Designing a minibinder for a TrmB domain protein

The target is the transcription regulator TrmB N-terminal domain-containing protein from Rhizobacter sp. Root404.

Target sequence: MAALPMHEPLSDDLRRFILTSVPSVPYLEAILQFHAPPRAPRSAASLAAVLYIGESAAQALITALAVAGIVRKLPHDAEDRHEYAPADPAMAAMIDRLVRAYTSDLVGVTRLIHDATQRSAQRFSDAFKFGKGS

Starting binder, the first baseline: SKKKIIKLFRVFRVSAYFENENIIEILKNIAKEDDEDDEDAEEVVELLIKLVEEGNDDYEELFDLVDELLSQ

In silico complex, binder last:
Amino acid sequence: MAALPMHEPLSDDLRRFILTSVPSVPYLEAILQFHAPPRAPRSAASLAAVLYIGESAAQALITALAVAGIVRKLPHDAEDRHEYAPADPAMAAMIDRLVRAYTSDLVGVTRLIHDATQRSAQRFSDAFKFGKGS
Amino acid sequence: SKKKIIKLFRVFRVSAYFENENIIEILKNIAKEDDEDDEDAEEVVELLIKLVEEGNDDYEELFDLVDELLSQ
Repeated sequence: MAALPMHEPLSDDLRRFILTSVPSVPYLEAILQFHAPPRAPRSAASLAAVLYIGESAAQALITALAVAGIVRKLPHDAEDRHEYAPADPAMAAMIDRLVRAYTSDLVGVTRLIHDATQRSAQRFSDAFKFGKGS
Repeated sequence: SKKKIIKLFRVFRVSAYFENENIIEILKNIAKEDDEDDEDAEEVVELLIKLVEEGNDDYEELFDLVDELLSQ
């Protein structure tokens, strides 16, 4: 029987990419929707429907992905659609690795993002408390 | 089925992040998809509803359950 990889630990550079460049699970899920074959262009409405979120939330995700250079707005498109179009090959390669890691270890990648979100909230609270003290 | 469990988990994490008021209805509708009897999916849905109703962002029990169900 061919040995399939078990849950491998995330490589250090992929883990760092997730922690620095993937701010939330909805952001990750939006990447996956644009990345999925056939790489179909998506509007805020179609993304909202697939992710079960409101259109304004979906538009915010699309805007963030466009700013990050992961999706590109279609020119002259009546539906204001975007498509998967990473700005450089290093980004494209890292996202391919992210998609594979998420597919093979859904819970582990989710836990990583969830724990990082809670740590950021705690650091913000601590910073606010110290900044407020005289 | 694993497919339904994955969908429930992914939708929950996205919908909970945005505090979607309809999250429980959405999760129940997903559990009914394909007219399957799916005891594992129902177990996941029960836990998800509990987390929503309690306002509990400690997801370790959920992570363990989904990991267990996907490893079968």

Every structure and binding outcome here is a computed prediction, not a measurement.

Problem. Is the binder predicted to bind better with leucine in place of Phe18 and glutamine in place of Leu70?

Solution. No, worse, so the baseline stays. Phe18, in the binder's first helix, rests against target Pro26, Ile53 and Ala57, and the smaller leucine misses Ala57. Position 70, in the fourth helix, only grazes the target either way. Binder Asp64 also loses its salt bridge to target Arg111, so the cause is unclear.

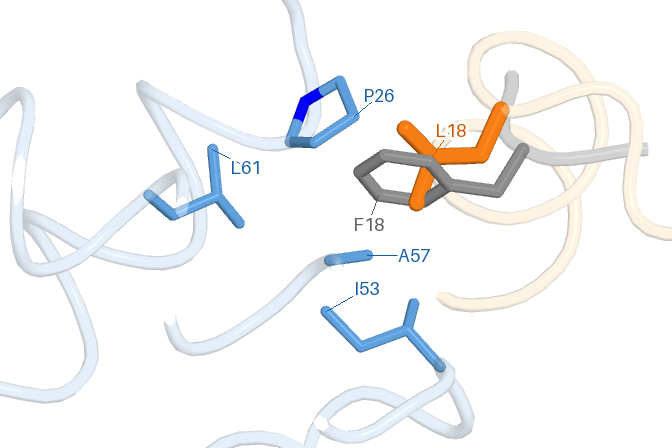
Leucine in place of Phe18 near target Pro26, Ile53, Ala57 and Leu61, with the old side chain gray, the new one orange and target residues blue. Each close-up shows one of several predicted models, with close polar atoms joined by dashes; the discussion ignores those that don't recur across predictions.

Problem. Summarise the predicted effect of aspartate in place of binder Asn56.

Solution. Binding is enhanced, and this mutant becomes the baseline. Neither side chain at this loop position touches the target steadily. Binder Arg10 gains a hydrogen bond to target Tyr102, and Arg13 takes over its packing against target Glu29, so any benefit appears indirect.

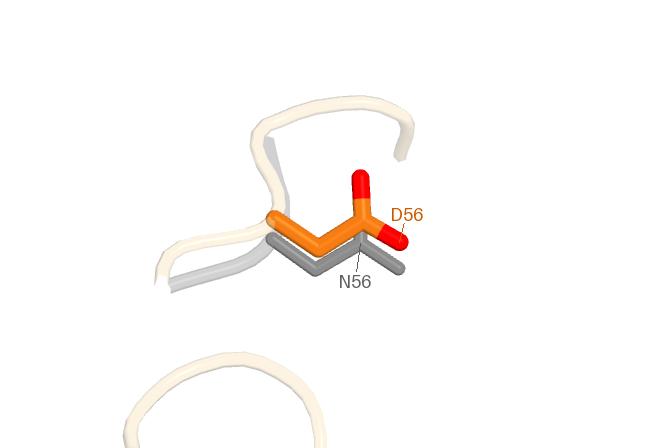
Aspartate in place of Asn56, with no target residue close enough to draw.

Problem. Only predicted improvements are worth keeping. Does leucine in place of binder Phe18, alone, qualify?

Solution. It does not; predicted binding falls sharply. Leucine again reaches target Pro26 and Ile53 but not Ala57, suggesting that in this baseline the ring fills the nonpolar patch better.

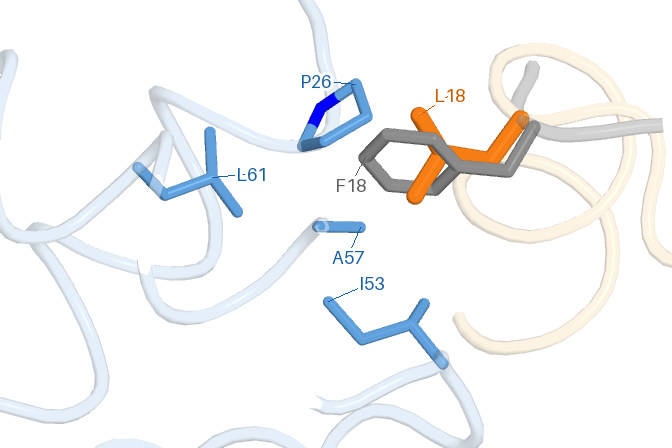
Leucine in place of Phe18, beside target Pro26, Ile53, Ala57 and Leu61.

Problem. Would a mutant with methionine in place of Arg13 and tryptophan in place of Phe18 bind less well than the baseline?

Solution. No, it is predicted to bind better, and both mutations carry forward. In the first helix, methionine gives up arginine's salt bridge to target Glu29 and hydrogen bonds to Tyr102 and Thr110, but still lies against Val25 and Thr110. Tryptophan extends the ring's reach to target Leu61. Nonpolar packing may outweigh the lost polar bonds, though neither mutation can be credited alone.

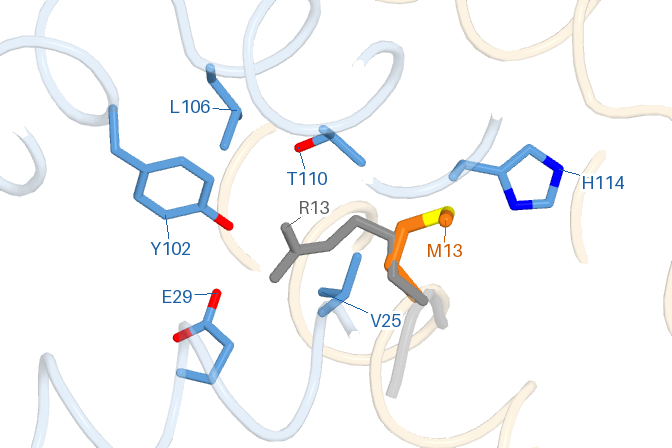
Methionine in place of Arg13, among target Val25, Glu29, Tyr102, Leu106, Thr110 and His114.

Problem. How do tyrosines in place of binder Met13 and Val66 alter recognition of the target?

Solution. Predicted recognition worsens greatly, and both are dropped. Tyr13 adds contact with target His114, and Tyr66, in the fourth helix, adds Leu106 to Val107. However, binder Ile6 leaves target Leu106 and binder Arg10 leaves target Tyr102. The bulky rings may displace neighbouring contacts.

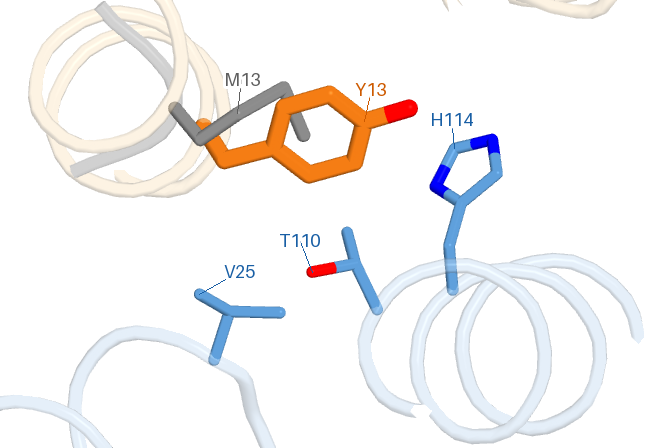
Tyrosine in place of Met13, beside target Val25, Thr110 and His114.

Problem. Does the binder bind better with lysine in place of Asp64?

Solution. No, the prediction is about the same, and the baseline stands. Reversing this fourth-helix charge removes a salt bridge to target Arg111, which lysine merely brushes. The bridge seems dispensable, perhaps because binder Glu60 also pairs with Arg111.

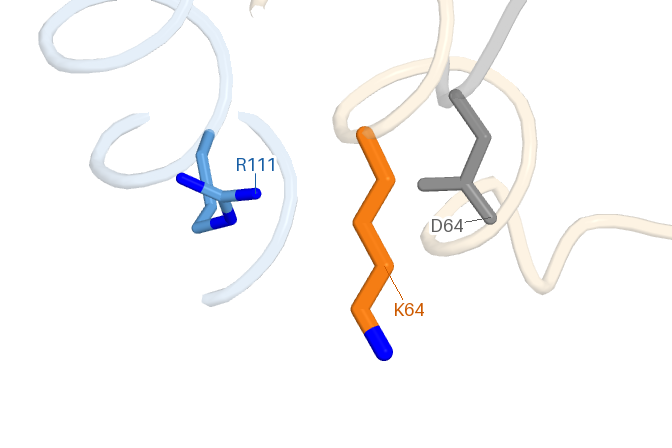
Lysine in place of Asp64, near target Arg111.

Problem. What is the predicted consequence of valine in place of binder Ile26?

Solution. Binding is essentially unaltered, so isoleucine stays. Both side chains reach from the second helix to target Tyr52, and the extra carbon appears to matter little.

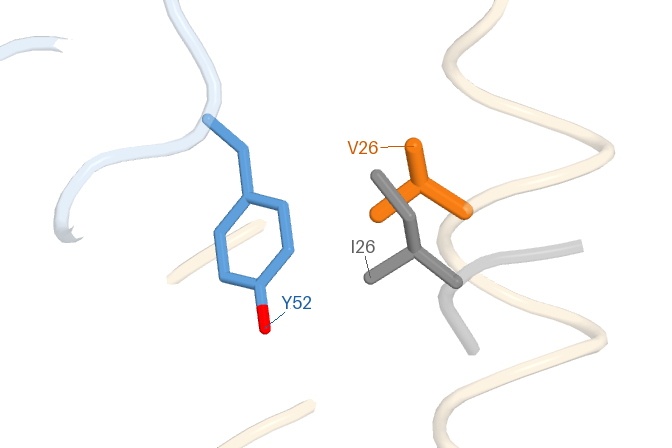
Valine in place of Ile26, beside target Tyr52.

Problem. Do phenylalanines in place of binder Arg10 and Tyr17 qualify as an improvement?

Solution. They do not; predicted binding goes down. Arg10, in the first helix, forms a salt bridge with target Glu29 and lies along Tyr102 and Leu106. Phenylalanine touches Glu29 and Leu51 but has no charge to pair. Further along the helix, Phe17 keeps tyrosine's contacts with target Ser24 and Pro26, making position 10 the likelier cause.

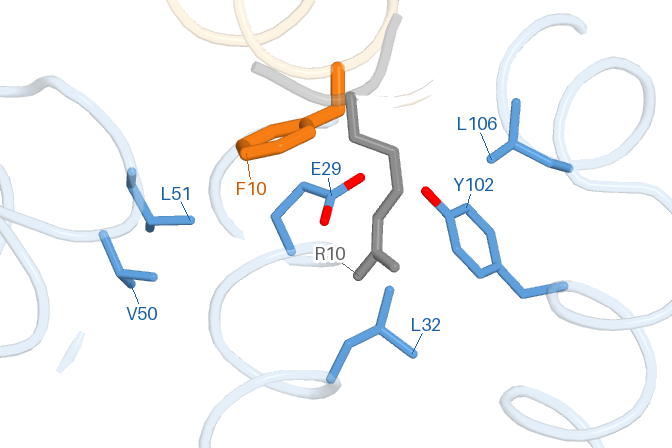
Phenylalanine in place of Arg10, among target Glu29, Leu32, Val50, Leu51, Tyr102 and Leu106.

Problem. Would methionine in place of Lys7 and asparagine in place of Arg10 make the binder bind less well?

Solution. Yes, less well by prediction, and the baseline holds. Met7, in the first helix, settles against target Tyr52, which lysine only skimmed. Asn10 hydrogen-bonds to target Tyr102 but loses the Glu29 salt bridge and the Leu106 contact, probably the greater loss.

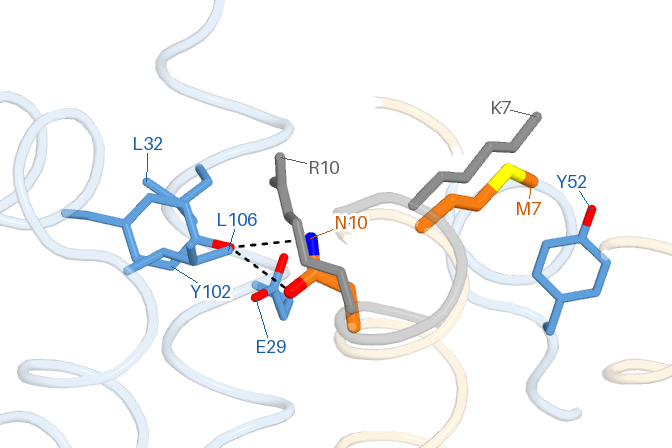
Asparagine in place of Arg10 and methionine in place of Lys7, with target Glu29, Leu32, Tyr52, Tyr102 and Leu106.

Problem. How do phenylalanine in place of binder Trp18 and lysine in place of Glu43 affect recognition?

Solution. Predicted recognition improves, giving a new baseline. Phenylalanine now covers the same target residues as tryptophan, including Leu61. Position 43, in the third helix, has no lasting target contact before or after. Binder Met13 gains contact with target His114, and binder Asp57 a hydrogen bond to target Gln118, but which mutation helps is unresolved.

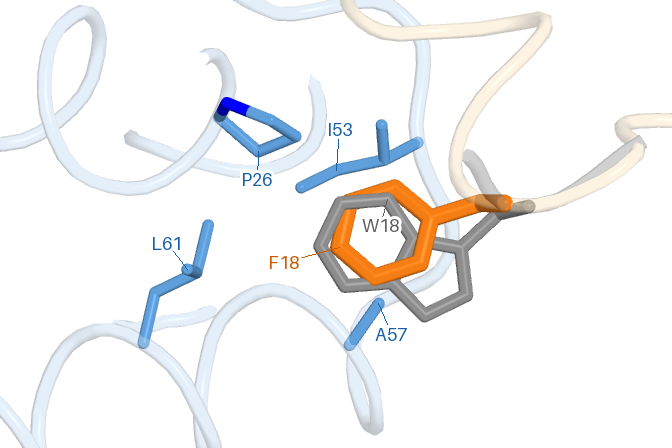
Phenylalanine in place of Trp18, beside target Pro26, Ile53, Ala57 and Leu61.

Problem. Does the binder bind better with threonine in place of Val66?

Solution. No, about the same in the model, so valine remains. Threonine has a similar shape and keeps the contact with target Val107, which apparently tolerates a hydroxyl nearby.

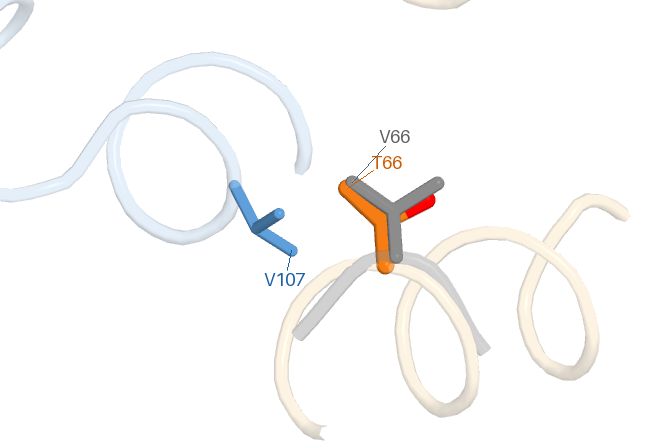
Threonine in place of Val66, beside target Val107.

Problem. Summarise the effect of arginine in place of binder Glu60.

Solution. Predicted binding barely changes, and the baseline stays. This fourth-helix glutamate pairs with target Arg111 but also sits near the negative Asp115. Arginine engages neither, so losing an attraction and a repulsion may cancel out.

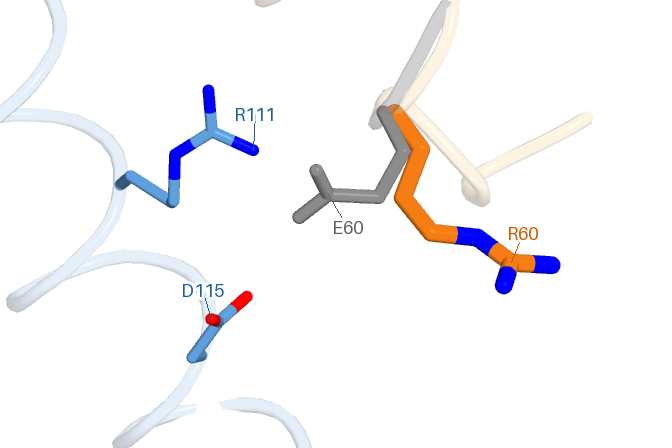
Arginine in place of Glu60, near target Arg111 and Asp115.

Problem. Do glycine in place of binder Ser15 and leucine in place of Phe18 earn a place as improvements?

Solution. They do not; predicted binding is flat. Glycine removes a faint first-helix contact with target Leu51 and Tyr52, while leucine misses Ala57 and Leu61. Leucine's earlier penalty is absent, possibly offset as binder Lys7 engages target Tyr52 and binder Tyr17 reaches target Thr117.

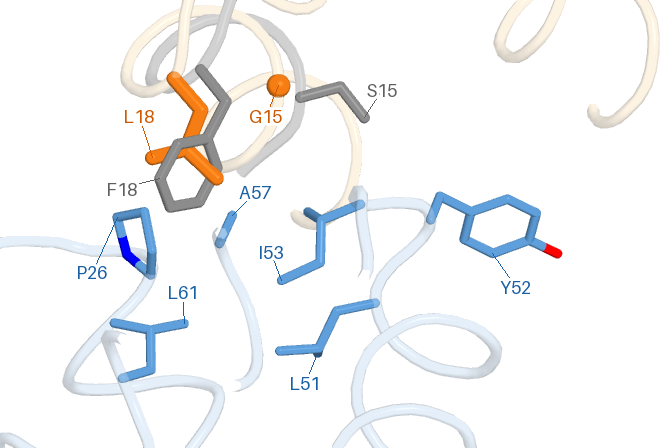
Leucine in place of Phe18 and glycine in place of Ser15, with target Pro26, Leu51, Tyr52, Ile53, Ala57 and Leu61.

Problem. Would a mutant with asparagine in place of Arg10 and glutamate in place of Asp64 bind less well?

Solution. Yes, predicted binding is weaker, so it is set aside. The salt bridges to target Glu29 and Arg111 both disappear. Since lysine at binder position 64 cost little, losing Arg10 probably matters more.

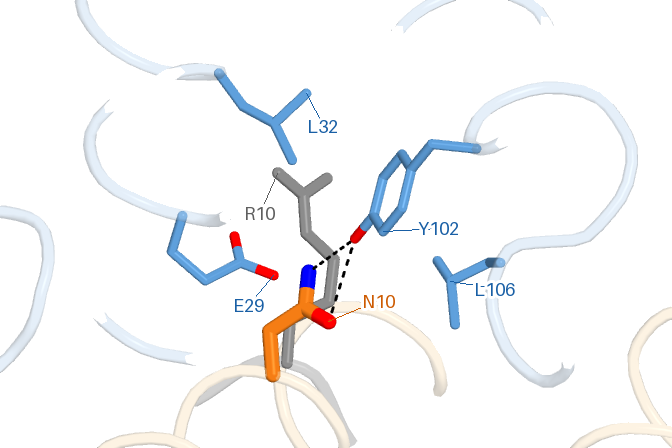
Asparagine in place of Arg10, among target Glu29, Leu32, Tyr102 and Leu106.

Problem. How do aspartate in place of binder Phe9 and leucine in place of Asp57 alter recognition?

Solution. Predicted recognition is far worse, with no reliable bound arrangement, and the baseline stays. Phe9, in the first helix, had covered target Leu106 and Thr110, a surface likely to disfavor a charge. Asp57, in a loop, had hydrogen-bonded to target His114 and Gln118. Either mutation could be responsible.

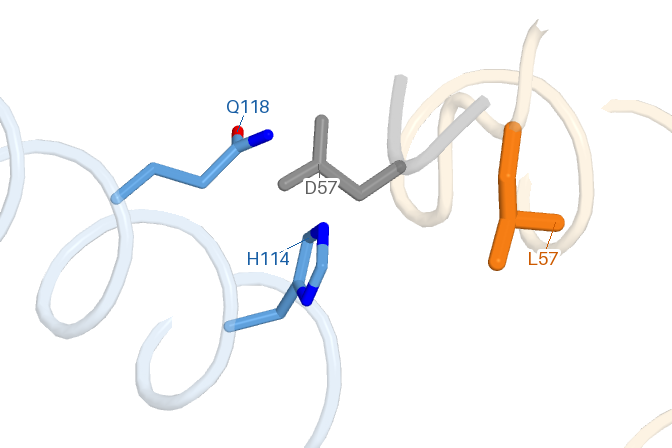
Leucine in place of Asp57, laid onto the baseline's pose beside target His114 and Gln118.

Problem. Does the binder bind better with glutamine in place of Arg10 and tryptophan in place of Phe18?

Solution. No, it is predicted to bind worse, and neither is kept. Tryptophan preserves the ring's contacts. Glutamine, like asparagine, hydrogen-bonds to target Tyr102 but forfeits the Glu29 salt bridge and Leu106. Binder Asp57 also loses hydrogen bonds, so the damage may extend beyond position 10.

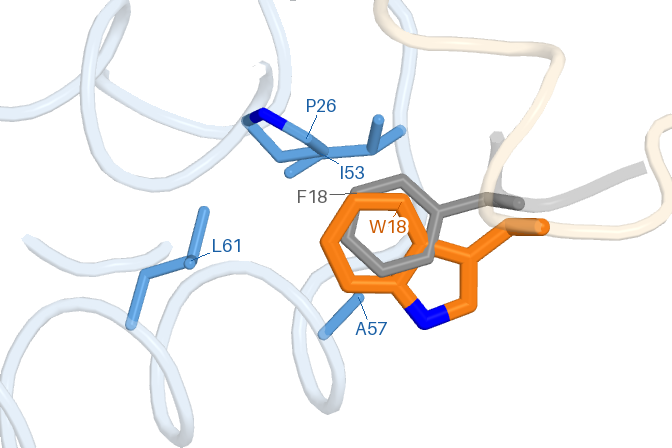
Tryptophan in place of Phe18, beside target Pro26, Ile53, Ala57 and Leu61.

Problem. What follows from methionine in place of binder Arg10?

Solution. Predicted binding is reduced, so arginine stays. Methionine touches target Glu29 without pairing with it and loses Tyr102 and Leu106. This lone mutation supports the inference that arginine's charge and reach matter.

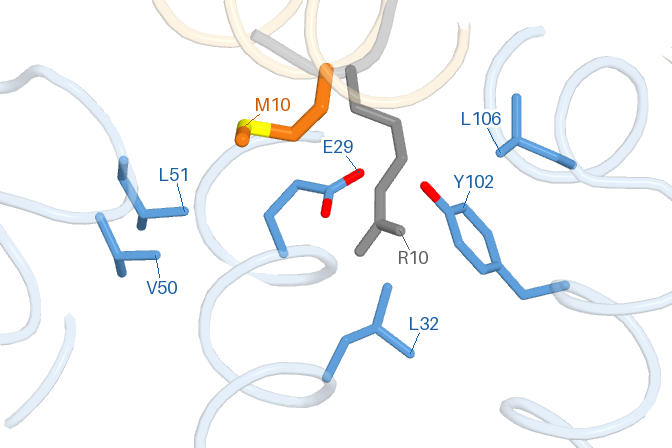
Methionine in place of Arg10, among target Glu29, Leu32, Val50, Leu51, Tyr102 and Leu106.

Problem. Does isoleucine in place of binder Val66 qualify as an improvement?

Solution. It does not; predicted binding stays level. The extra carbon finds no new partner beyond target Val107.

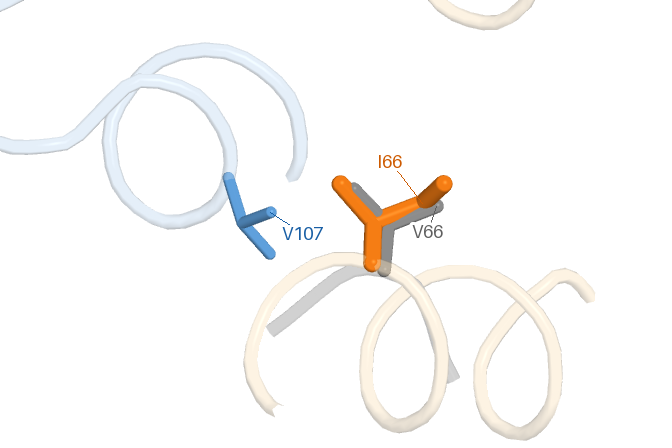
Isoleucine in place of Val66, beside target Val107.

Problem. Would tyrosine in place of binder Asp57 weaken binding?

Solution. No, the mutant is predicted to bind about as well, and the baseline stands. The backbone hydrogen bond to target His114 survives, while packing replaces hydrogen bonding at Gln118. This tolerance suggests, without proving it, that Asp9 caused the earlier loss of a reliable bound arrangement.

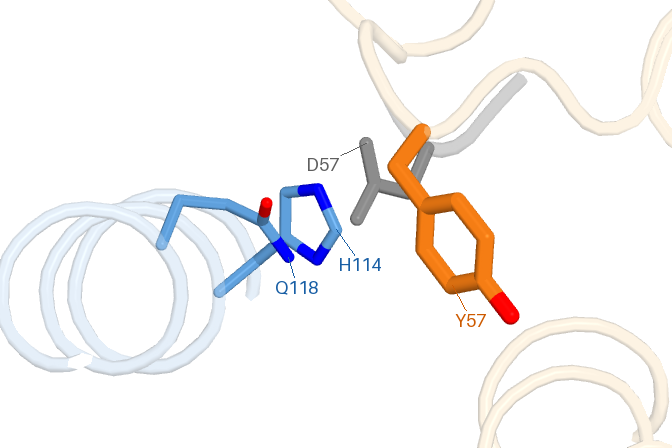
Tyrosine in place of Asp57, beside target His114 and Gln118.

The best design has methionine in place of Arg13, lysine in place of Glu43 and aspartate in place of Asn56. It is predicted to bind far better than the starting binder, with a confidently modelled interface.

Final sequence: SKKKIIKLFRVFMVSAYFENENIIEILKNIAKEDDEDDEDAEKVVELLIKLVEEGDDDYEELFDLVDELLSQ

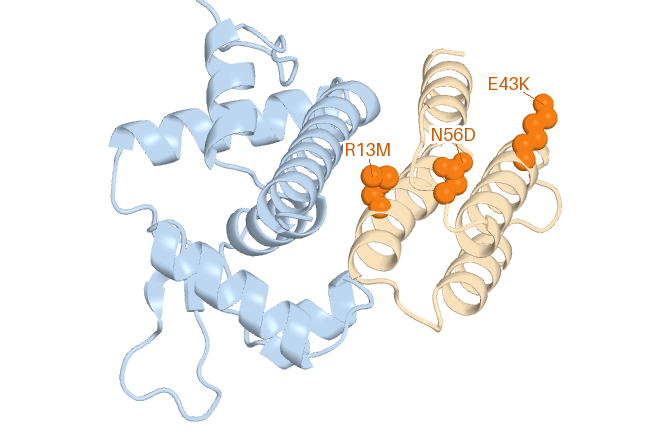
The final complex, with the target pale blue, the binder pale orange and side chains that differ from the start as orange spheres.

The predictions favor a binder whose first helix carries the interface. Position 10 wants arginine, bridging to target Glu29 and lying along Tyr102 and Leu106; every mutant lacking it fares worse. Position 18 suits an aromatic ring over target Pro26, Ile53, Ala57 and Leu61. Phe9 and Met13 supply nonpolar cover around target Thr110, although neither is tested alone. In the fourth helix, Phe63 stays against target Val107, Arg111 and His114, and position 66 accepts valine, threonine or isoleucine. Aspartate is favored at 56 despite making no steady contact, while either salt bridge to target Arg111 can be spared individually. The predictions argue against an uncharged residue at binder position 10, tyrosines at both 13 and 66, aspartate at 9 together with leucine at 57, and, in most settings tried, leucine at 18.